# Fitting a minibinder to a Streptomyces peptidase

The target is an S24/S26 family peptidase from Streptomyces, possibly just one domain of it.

Target sequence: MSALDAVAGRVSGGATVTFRPSGSSMVPLIRSRQQVVVAPVDPAKVEVGDIVLARVAGTVYLHRVSSVDPARKRVQISNNRGRVNGWTSHARVFGICVAVDGVARPGVTDKTRVDEQEAGGVAGRPLGSPQPGAVTRGLRPHSAR

The site combines an N-terminal helix, from Ala3 to Arg10, with strand residues such as Phe19 and Leu62 and the loops around Ser22 and Leu139. The binder has 63 residues and three helices.

Starting binder: MTKAEKNMFYELVEILSPELSKKETKRLIKYYKSKGDKASSTERVTLVALKAVLEEKEHGYPI

Co-folded model of the target and the binder:
Amino acid sequence: MSALDAVAGRVSGGATVTFRPSGSSMVPLIRSRQQVVVAPVDPAKVEVGDIVLARVAGTVYLHRVSSVDPARKRVQISNNRGRVNGWTSHARVFGICVAVDGVARPGVTDKTRVDEQEAGGVAGRPLGSPQPGAVTRGLRPHSAR
Amino acid sequence: MTKAEKNMFYELVEILSPELSKKETKRLIKYYKSKGDKASSTERVTLVALKAVLEEKEHGYPI
Repeated sequence: MSALDAVAGRVSGGATVTFRPSGSSMVPLIRSRQQVVVAPVDPAKVEVGDIVLARVAGTVYLHRVSSVDPARKRVQISNNRGRVNGWTSHARVFGICVAVDGVARPGVTDKTRVDEQEAGGVAGRPLGSPQPGAVTRGLRPHSAR
Repeated sequence: MTKAEKNMFYELVEILSPELSKKETKRLIKYYKSKGDKASSTERVTLVALKAVLEEKEHGYPI
């Protein structure tokens, strides 16, 4: 499980996450260390050219959609250097890049999934619940708190 | 990893990333590695989360 797997988990849980990716696989669409904003996505609305956070064969990528197959609920993920990562299911498409270095990507706002979580909402987090104070206990070698 | 273990991993990374320095993260990794086969499931997930936190601090988010 990688740092990007952790981002995927947060986005799958309904969070919009801002972070700085590394590597050159998406140049010039995303340069290393540019700030990206990734929001939860409705995978059925994903189109060729969108940049998505998706798992392909166990690896999480922030790469572009190179093909779609709506009938099979699958999308093909590729980097921007000529490498196809592969096809994956809608269930493994977690998020969509909505901005790079504060510049909004056009035409992606309609594809985000925030509204369904707020439909009946009183508040709070989509998954409730407690921040574990136990994390510090689990990190301290002999703590018995 | 089970669904419950994945959820614990995500929560631990979110909590630990802002709380730990690179040096502290490395020290904790050594501690949890030393438990070996005696590690509980919670301790094994904690080690995986600490490794993800260290990757973030050393290399960011390779994509």

Initially, its first helix lies against the target's helix, while its C-terminal tail pairs with the backbone of target Ser22. All structures and binding effects here are computed, and none has been tested experimentally.

## Round 1: M1G + L12V

If M1G + L12V is introduced, binding is predicted to weaken. Binder Met1 rests against the target's own Met1, and Leu12, in the first helix, grazes target Val135. The variant has no reliable pose, perhaps because both substitutions remove nonpolar surface.

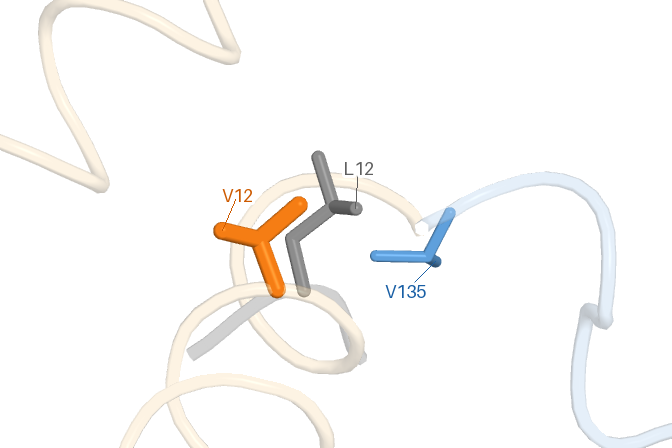
L12V near target Val135, overlaid on the earlier pose, with the old side chain gray, the new one orange and target residues blue. Each close-up shows one of several predicted models, with close polar atoms joined by dashes; the text counts only contacts that most of the models share.

## Round 2: E55R + I63A

E55R + I63A weakens predicted binding. Binder Glu55, in the third helix, hydrogen-bonds to the backbone of target Ala3, and the terminal Ile63 nestles among target Leu4, Pro21, Met26 and Leu62. No convincing pose emerges. Arginine reverses the charge at 55, and alanine probably underfills the hydrophobic patch.

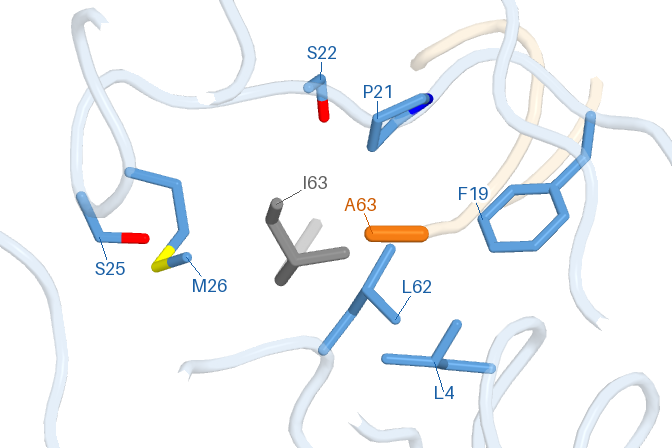
I63A overlaid on the earlier pose, with target Leu4, Pro21, Met26 and Leu62.

## Round 3: F9M + I15W

For F9M + I15W, the computed call is worse. In the binder's first helix, Phe9 covers target Met1, Asp5 and Ala6, while Ile15 brushes Val135. The variant's placement is uncertain. Losing a flat ring or adding a bulky one could be responsible.

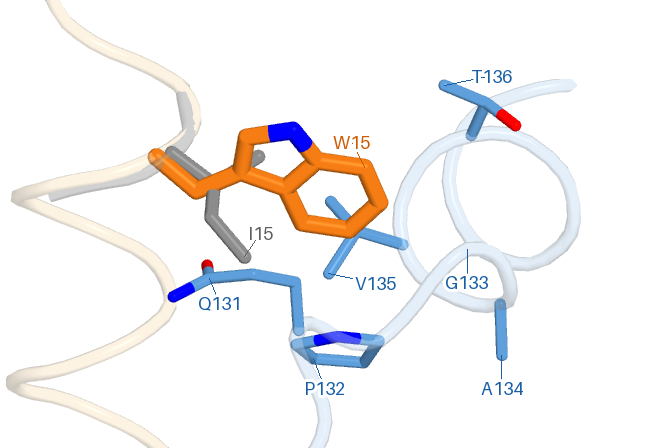
I15W overlaid on the earlier pose, beside target residues Gln131 to Thr136.

## Round 4: L28M + L50V

The L28M + L50V change hurts modeled binding. Neither leucine, in the binder's second and third helices respectively, touches the target consistently. The variant has no dependable pose, and the contacts don't explain why.

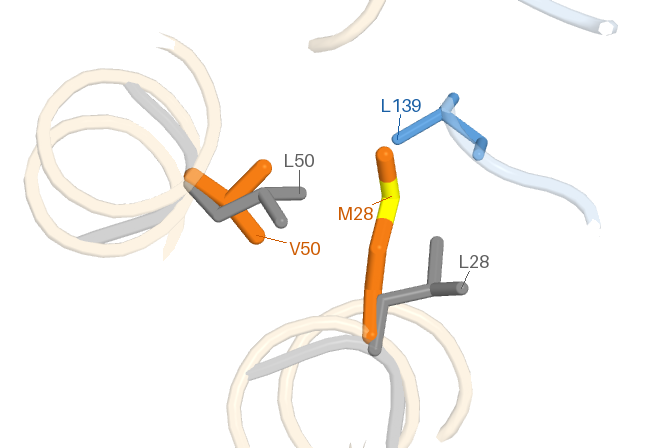
L28M and L50V overlaid on the earlier pose, with target Leu139.

## Round 5: A52G + Y61R

A52G + Y61R is expected to weaken binding. Binder Ala52 skims the target's first three residues, and Tyr61, in the tail, sits against target Ala3, Leu4, Val7 and Phe19. No clear pose results. Arginine's charge seems ill suited to that greasy surface, and glycine may loosen the third helix.

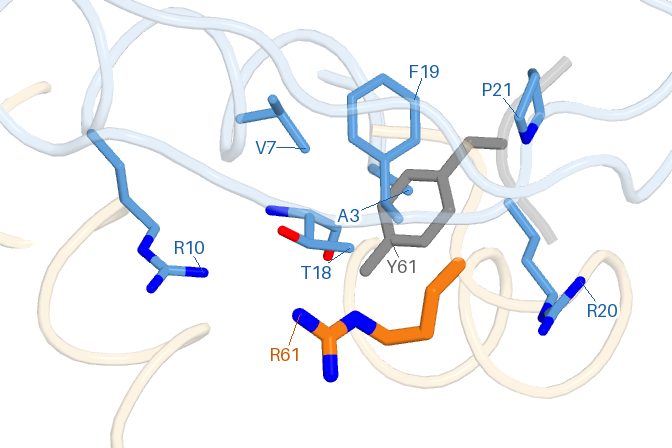
Y61R overlaid on the earlier pose, with target Ala3, Val7 and Phe19.

## Round 6: I15M + I63N

With I15M + I63N, the interface is predicted to be worse than that of the best design so far, still the starting binder. The variant cannot be placed with confidence. Binder Ile15 hardly meets the target, so the likelier cause is polar asparagine in Ile63's hydrophobic spot.

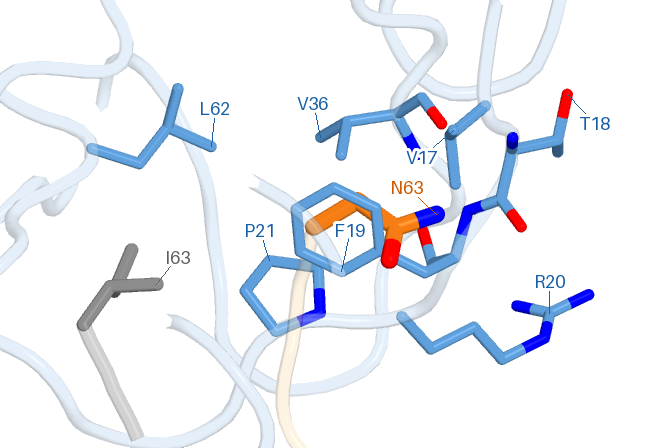
I63N overlaid on the earlier pose, with target Phe19, Pro21 and Leu62.

## Round 7: Y10H + E56M

If the binder takes Y10H + E56M, binding is expected to weaken. Its Tyr10 lies across target Met1, Ala6 and Gly9, while Glu56 just reaches Ala3. The new pose is unresolved. Small alanine and glycine residues leave a shallow surface that tyrosine may cover better than histidine.

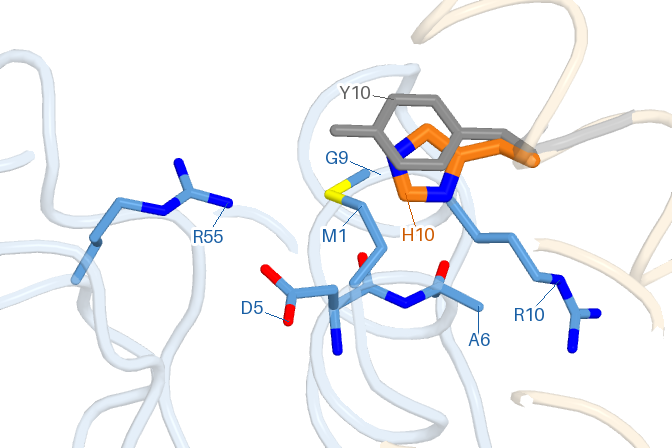
Y10H overlaid on the earlier pose, with target Met1, Ala6 and Gly9.

## Round 8: E19A + Y61M

E19A + Y61M greatly strengthens predicted binding, and both substitutions carry forward. Binder position 19 makes no steady contact before or after. Met61 keeps tyrosine's contacts with target Ala3, Leu4, Val7 and Phe19 and its backbone pairing with Ser22. It adds packing against Leu139 and Arg140, a backbone pairing with Arg140 and another hydrogen bond to Ser22.

The pose shifts. Binder Glu14 gains a salt bridge to target Arg10, while Glu55 loses its hydrogen bond to Ala3, and His59 and Ile63 lose theirs to Ser22. Flexible methionine may let the tail settle better than a rigid ring does, though Ala19 could also contribute.

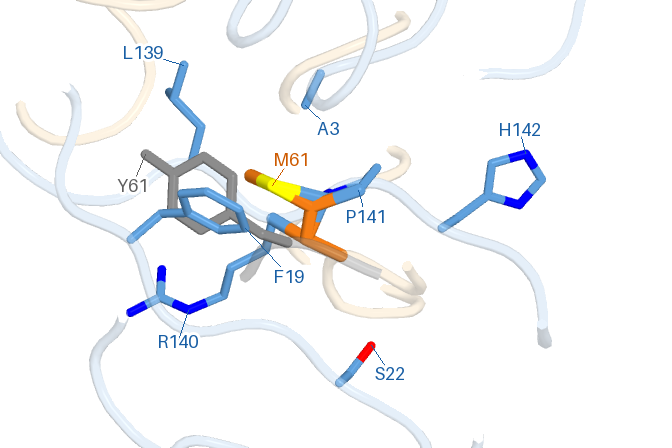
Y61M with target Ala3, Phe19, Ser22, Leu139 and Arg140.

## Round 9: E11N + S17I

For E11N + S17I, the modeled verdict is better, making this the best design so far. Neither first-helix position had a steady contact. Now Asn11 hydrogen-bonds to target Arg10, and Ile17 lightly touches Ala3.

As the pose moves, binder Leu28 meets target Pro141 and Glu56 forms a salt bridge with Arg33, while the tail gives up contacts with His142 and Phe19. Either substitution could be behind the gain.

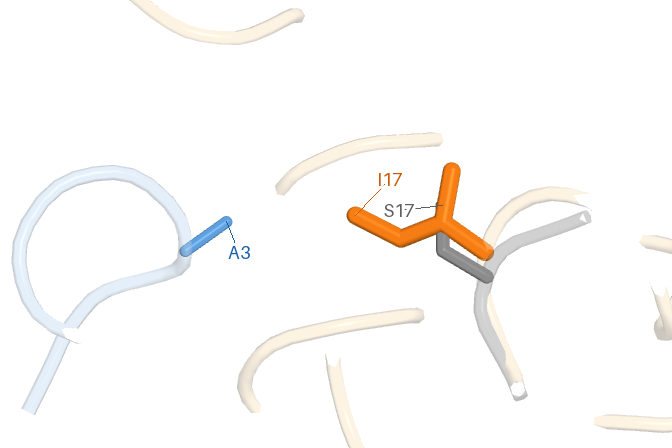
S17I near target Ala3, with the old binder overlaid on the new pose.

## Round 10: F9M + P62Y

The F9M + P62Y change badly hurts predicted binding. Binder Phe9 sits on target Met1 and Ala6, and Pro62 grazes Leu4 and Ser22. No trustworthy pose remains. This second setback involving F9M suggests the ring matters, but proline may also hold the tail in shape.

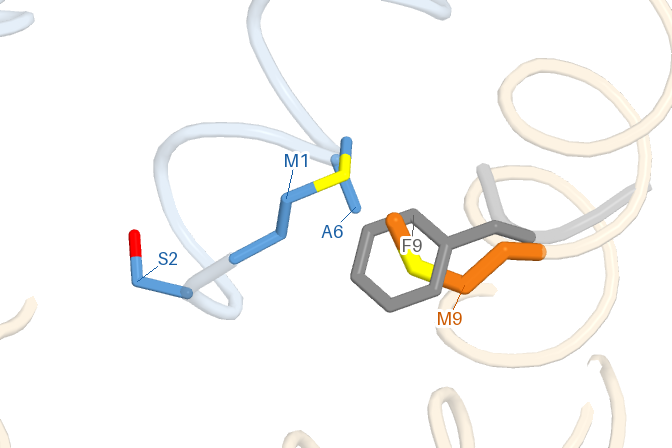
F9M overlaid on the earlier pose, with target Met1, Ser2 and Ala6.

## Round 11: N11E + M61Y

N11E + M61Y is expected to weaken binding sharply. Both substitutions restore starting residues. Glu11 loses the hydrogen bond to target Arg10, while Tyr61 keeps the same four packing partners as methionine but makes one of its two bonds to Ser22.

Some starting contacts return, including binder His59 with target Ser22, and binder Tyr10, Val13 and Leu28 each lose a partner. Together with round 8, this suggests methionine favors a better overall pose, although neither round isolates it.

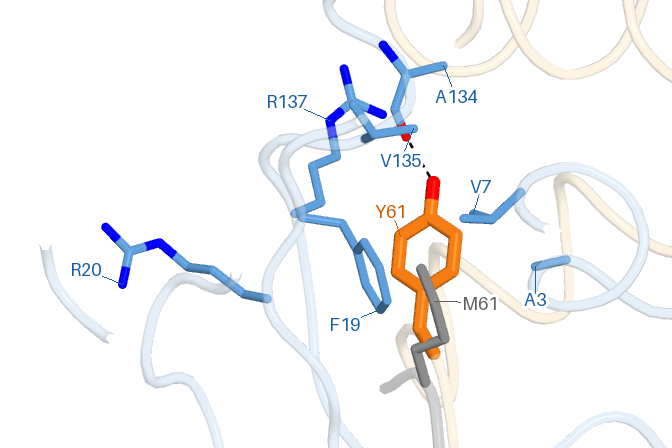
M61Y with target Ala3, Val7, Phe19 and Arg20.

## Round 12: Y10Q + V13I

With Y10Q + V13I, the predicted interface is far worse than that of the best design so far. Binder Tyr10 spans target Met1, Ala6, Gly9 and Arg10, and Val13 fits against Ala3 and Ala6. The variant's pose is uncertain. Glutamine lacks a broad ring, and isoleucine may crowd the two helices.

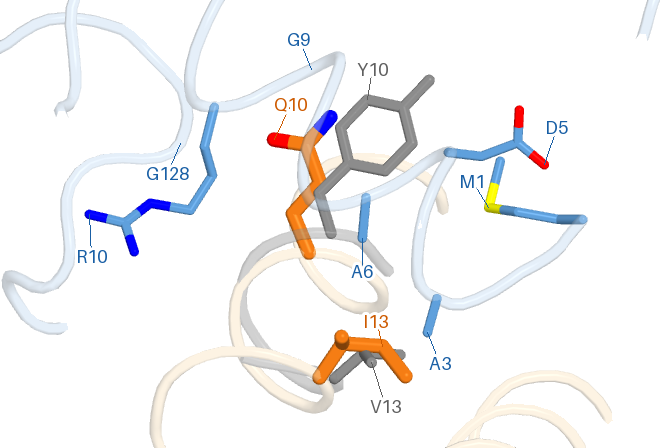
Y10Q and V13I with target Met1, Ala3, Ala6, Gly9 and Arg10.

## Round 13: Y10G + A52L

If Y10G + A52L is introduced, predicted binding drops steeply. Glycine removes the ring lying along the target's helix, and leucine adds bulk where binder Ala52 meets target Ser2. Either might explain the absence of a reliable pose.

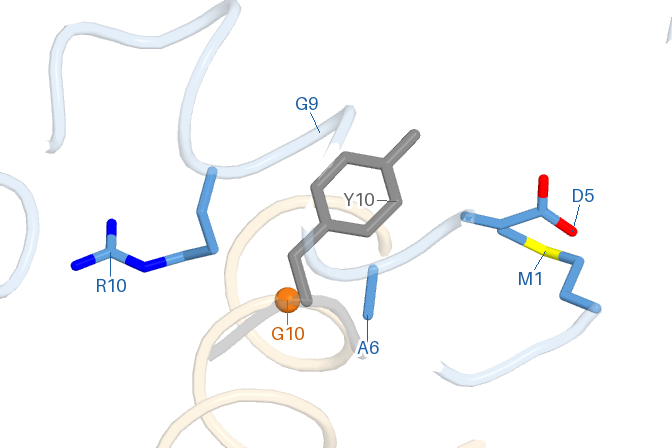
Y10G overlaid on the earlier pose, with target Met1, Ala6, Gly9 and Arg10.

## Round 14: Y10H + L28M

Y10H + L28M greatly weakens modeled binding, leaving no credible pose. Binder Leu28 now touches target Pro141, so both substitutions alter the interface. Every replacement of Tyr10 has fared worse, which points to a need for its large ring, though each came with a second substitution.

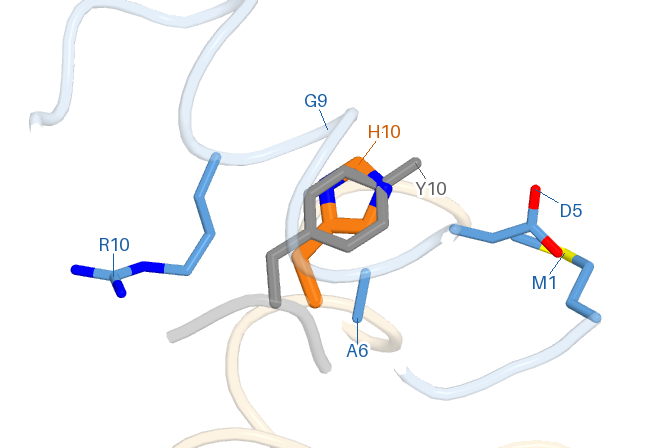
Y10H with target Met1, Asp5, Ala6, Gly9 and Arg10.

## Round 15: L16A + E56D

For L16A + E56D, the predicted result is much worse. Binder Leu16 leans on target Leu139, and Glu56 touches Ala3 while pairing with Arg33. The variant finds no definite pose. Both replacements are shorter and may fall short of those partners.

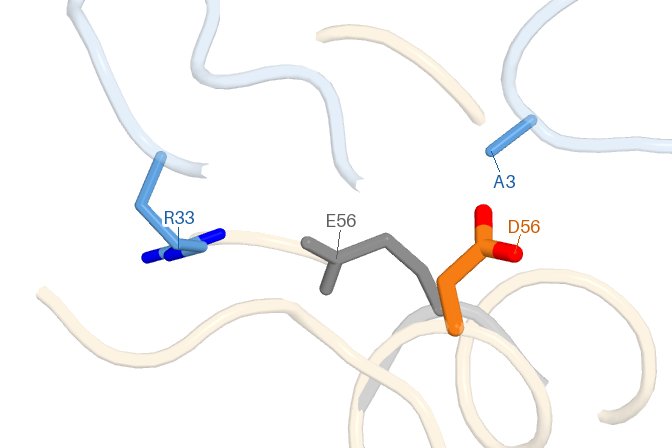
E56D overlaid on the earlier pose, with target Ala3 and Arg33.

## Round 16: L12I + I63H

The L12I + I63H change severely hurts computed binding. Binder Leu12 only skims target Leu139, whereas Ile63 fills its hydrophobic patch and bonds through its backbone to Leu62 and His63. No secure pose is found. Like alanine and asparagine, histidine probably matches this patch less well than isoleucine.

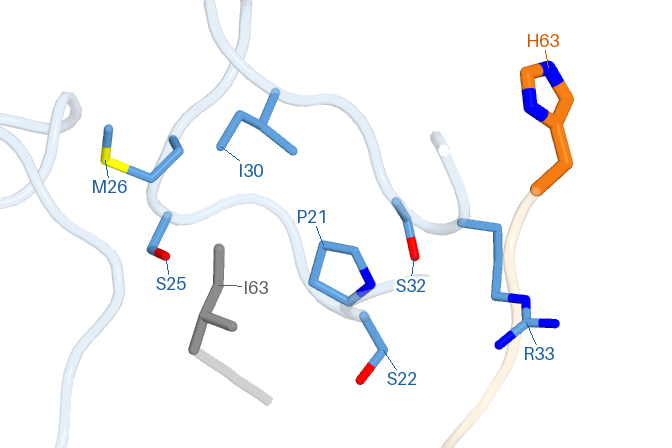
I63H overlaid on the earlier pose, with target Pro21, Ser22 and Met26.

## Round 17: E14P + P18E

E14P + P18E is expected to improve binding, and both substitutions are kept. In the binder's first helix, Pro14 packs against target Arg10 in place of glutamate's salt bridge. Position 18 trades a light touch on target Ser129 for one on Val135.

The pose shifts again. Binder Tyr10 gains target Asp5 but loses Arg10, Asn11 loses its hydrogen bond, and Leu28 leaves Pro141. The contacts don't readily explain the improvement, though moving the proline may reshape the helix.

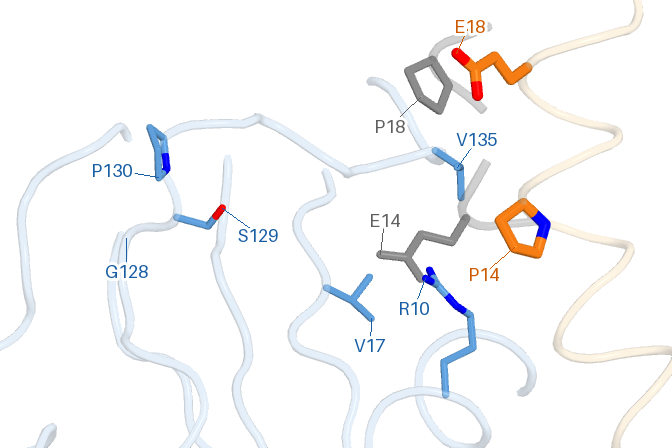
E14P and P18E with target Arg10, Ser129 and Val135.

## What this target wants

The best design overall comes from round 17 and carries E11N + E14P + S17I + P18E + E19A + Y61M. Its predicted binding is far better than the starting binder's, and its interface is modeled with confidence.

Final binder: MTKAEKNMFYNLVPILIEALSKKETKRLIKYYKSKGDKASSTERVTLVALKAVLEEKEHGMPI

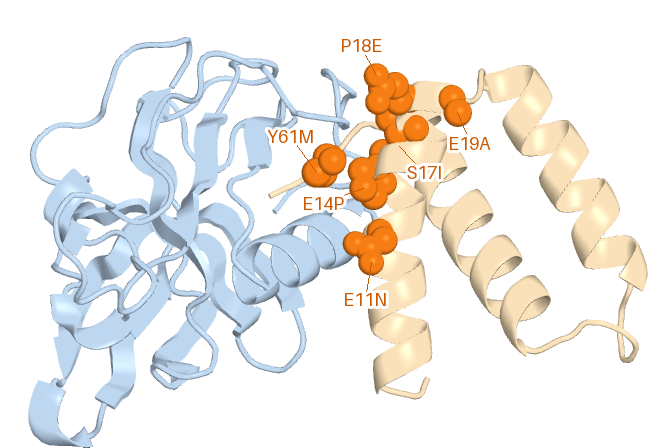
The final complex, with the target pale blue, the binder pale orange and side chains that differ from the start as orange spheres.

Since substitutions came in pairs, individual preferences are inferences. In the tail, the predictions favor flexible, nonpolar Met61 against target Ala3, Leu4, Val7 and Phe19, and branched, hydrophobic Ile63 against Leu4, Phe19, Pro21, Met26 and Leu62. The tail's backbone secures them with hydrogen bonds to target Ser22, Leu62, His63, Leu139 and Arg140.

Along the target's N-terminal helix, the predictions favor aromatic Phe9 and Tyr10, compact Val13 and Ala52, and the reach of Glu56. Packing from Pro14 appears sufficient at target Arg10, with no salt bridge required. The models argue against replacing the rings at 9 and 10, using arginine or tyrosine at 61, or putting a small or polar residue at 63.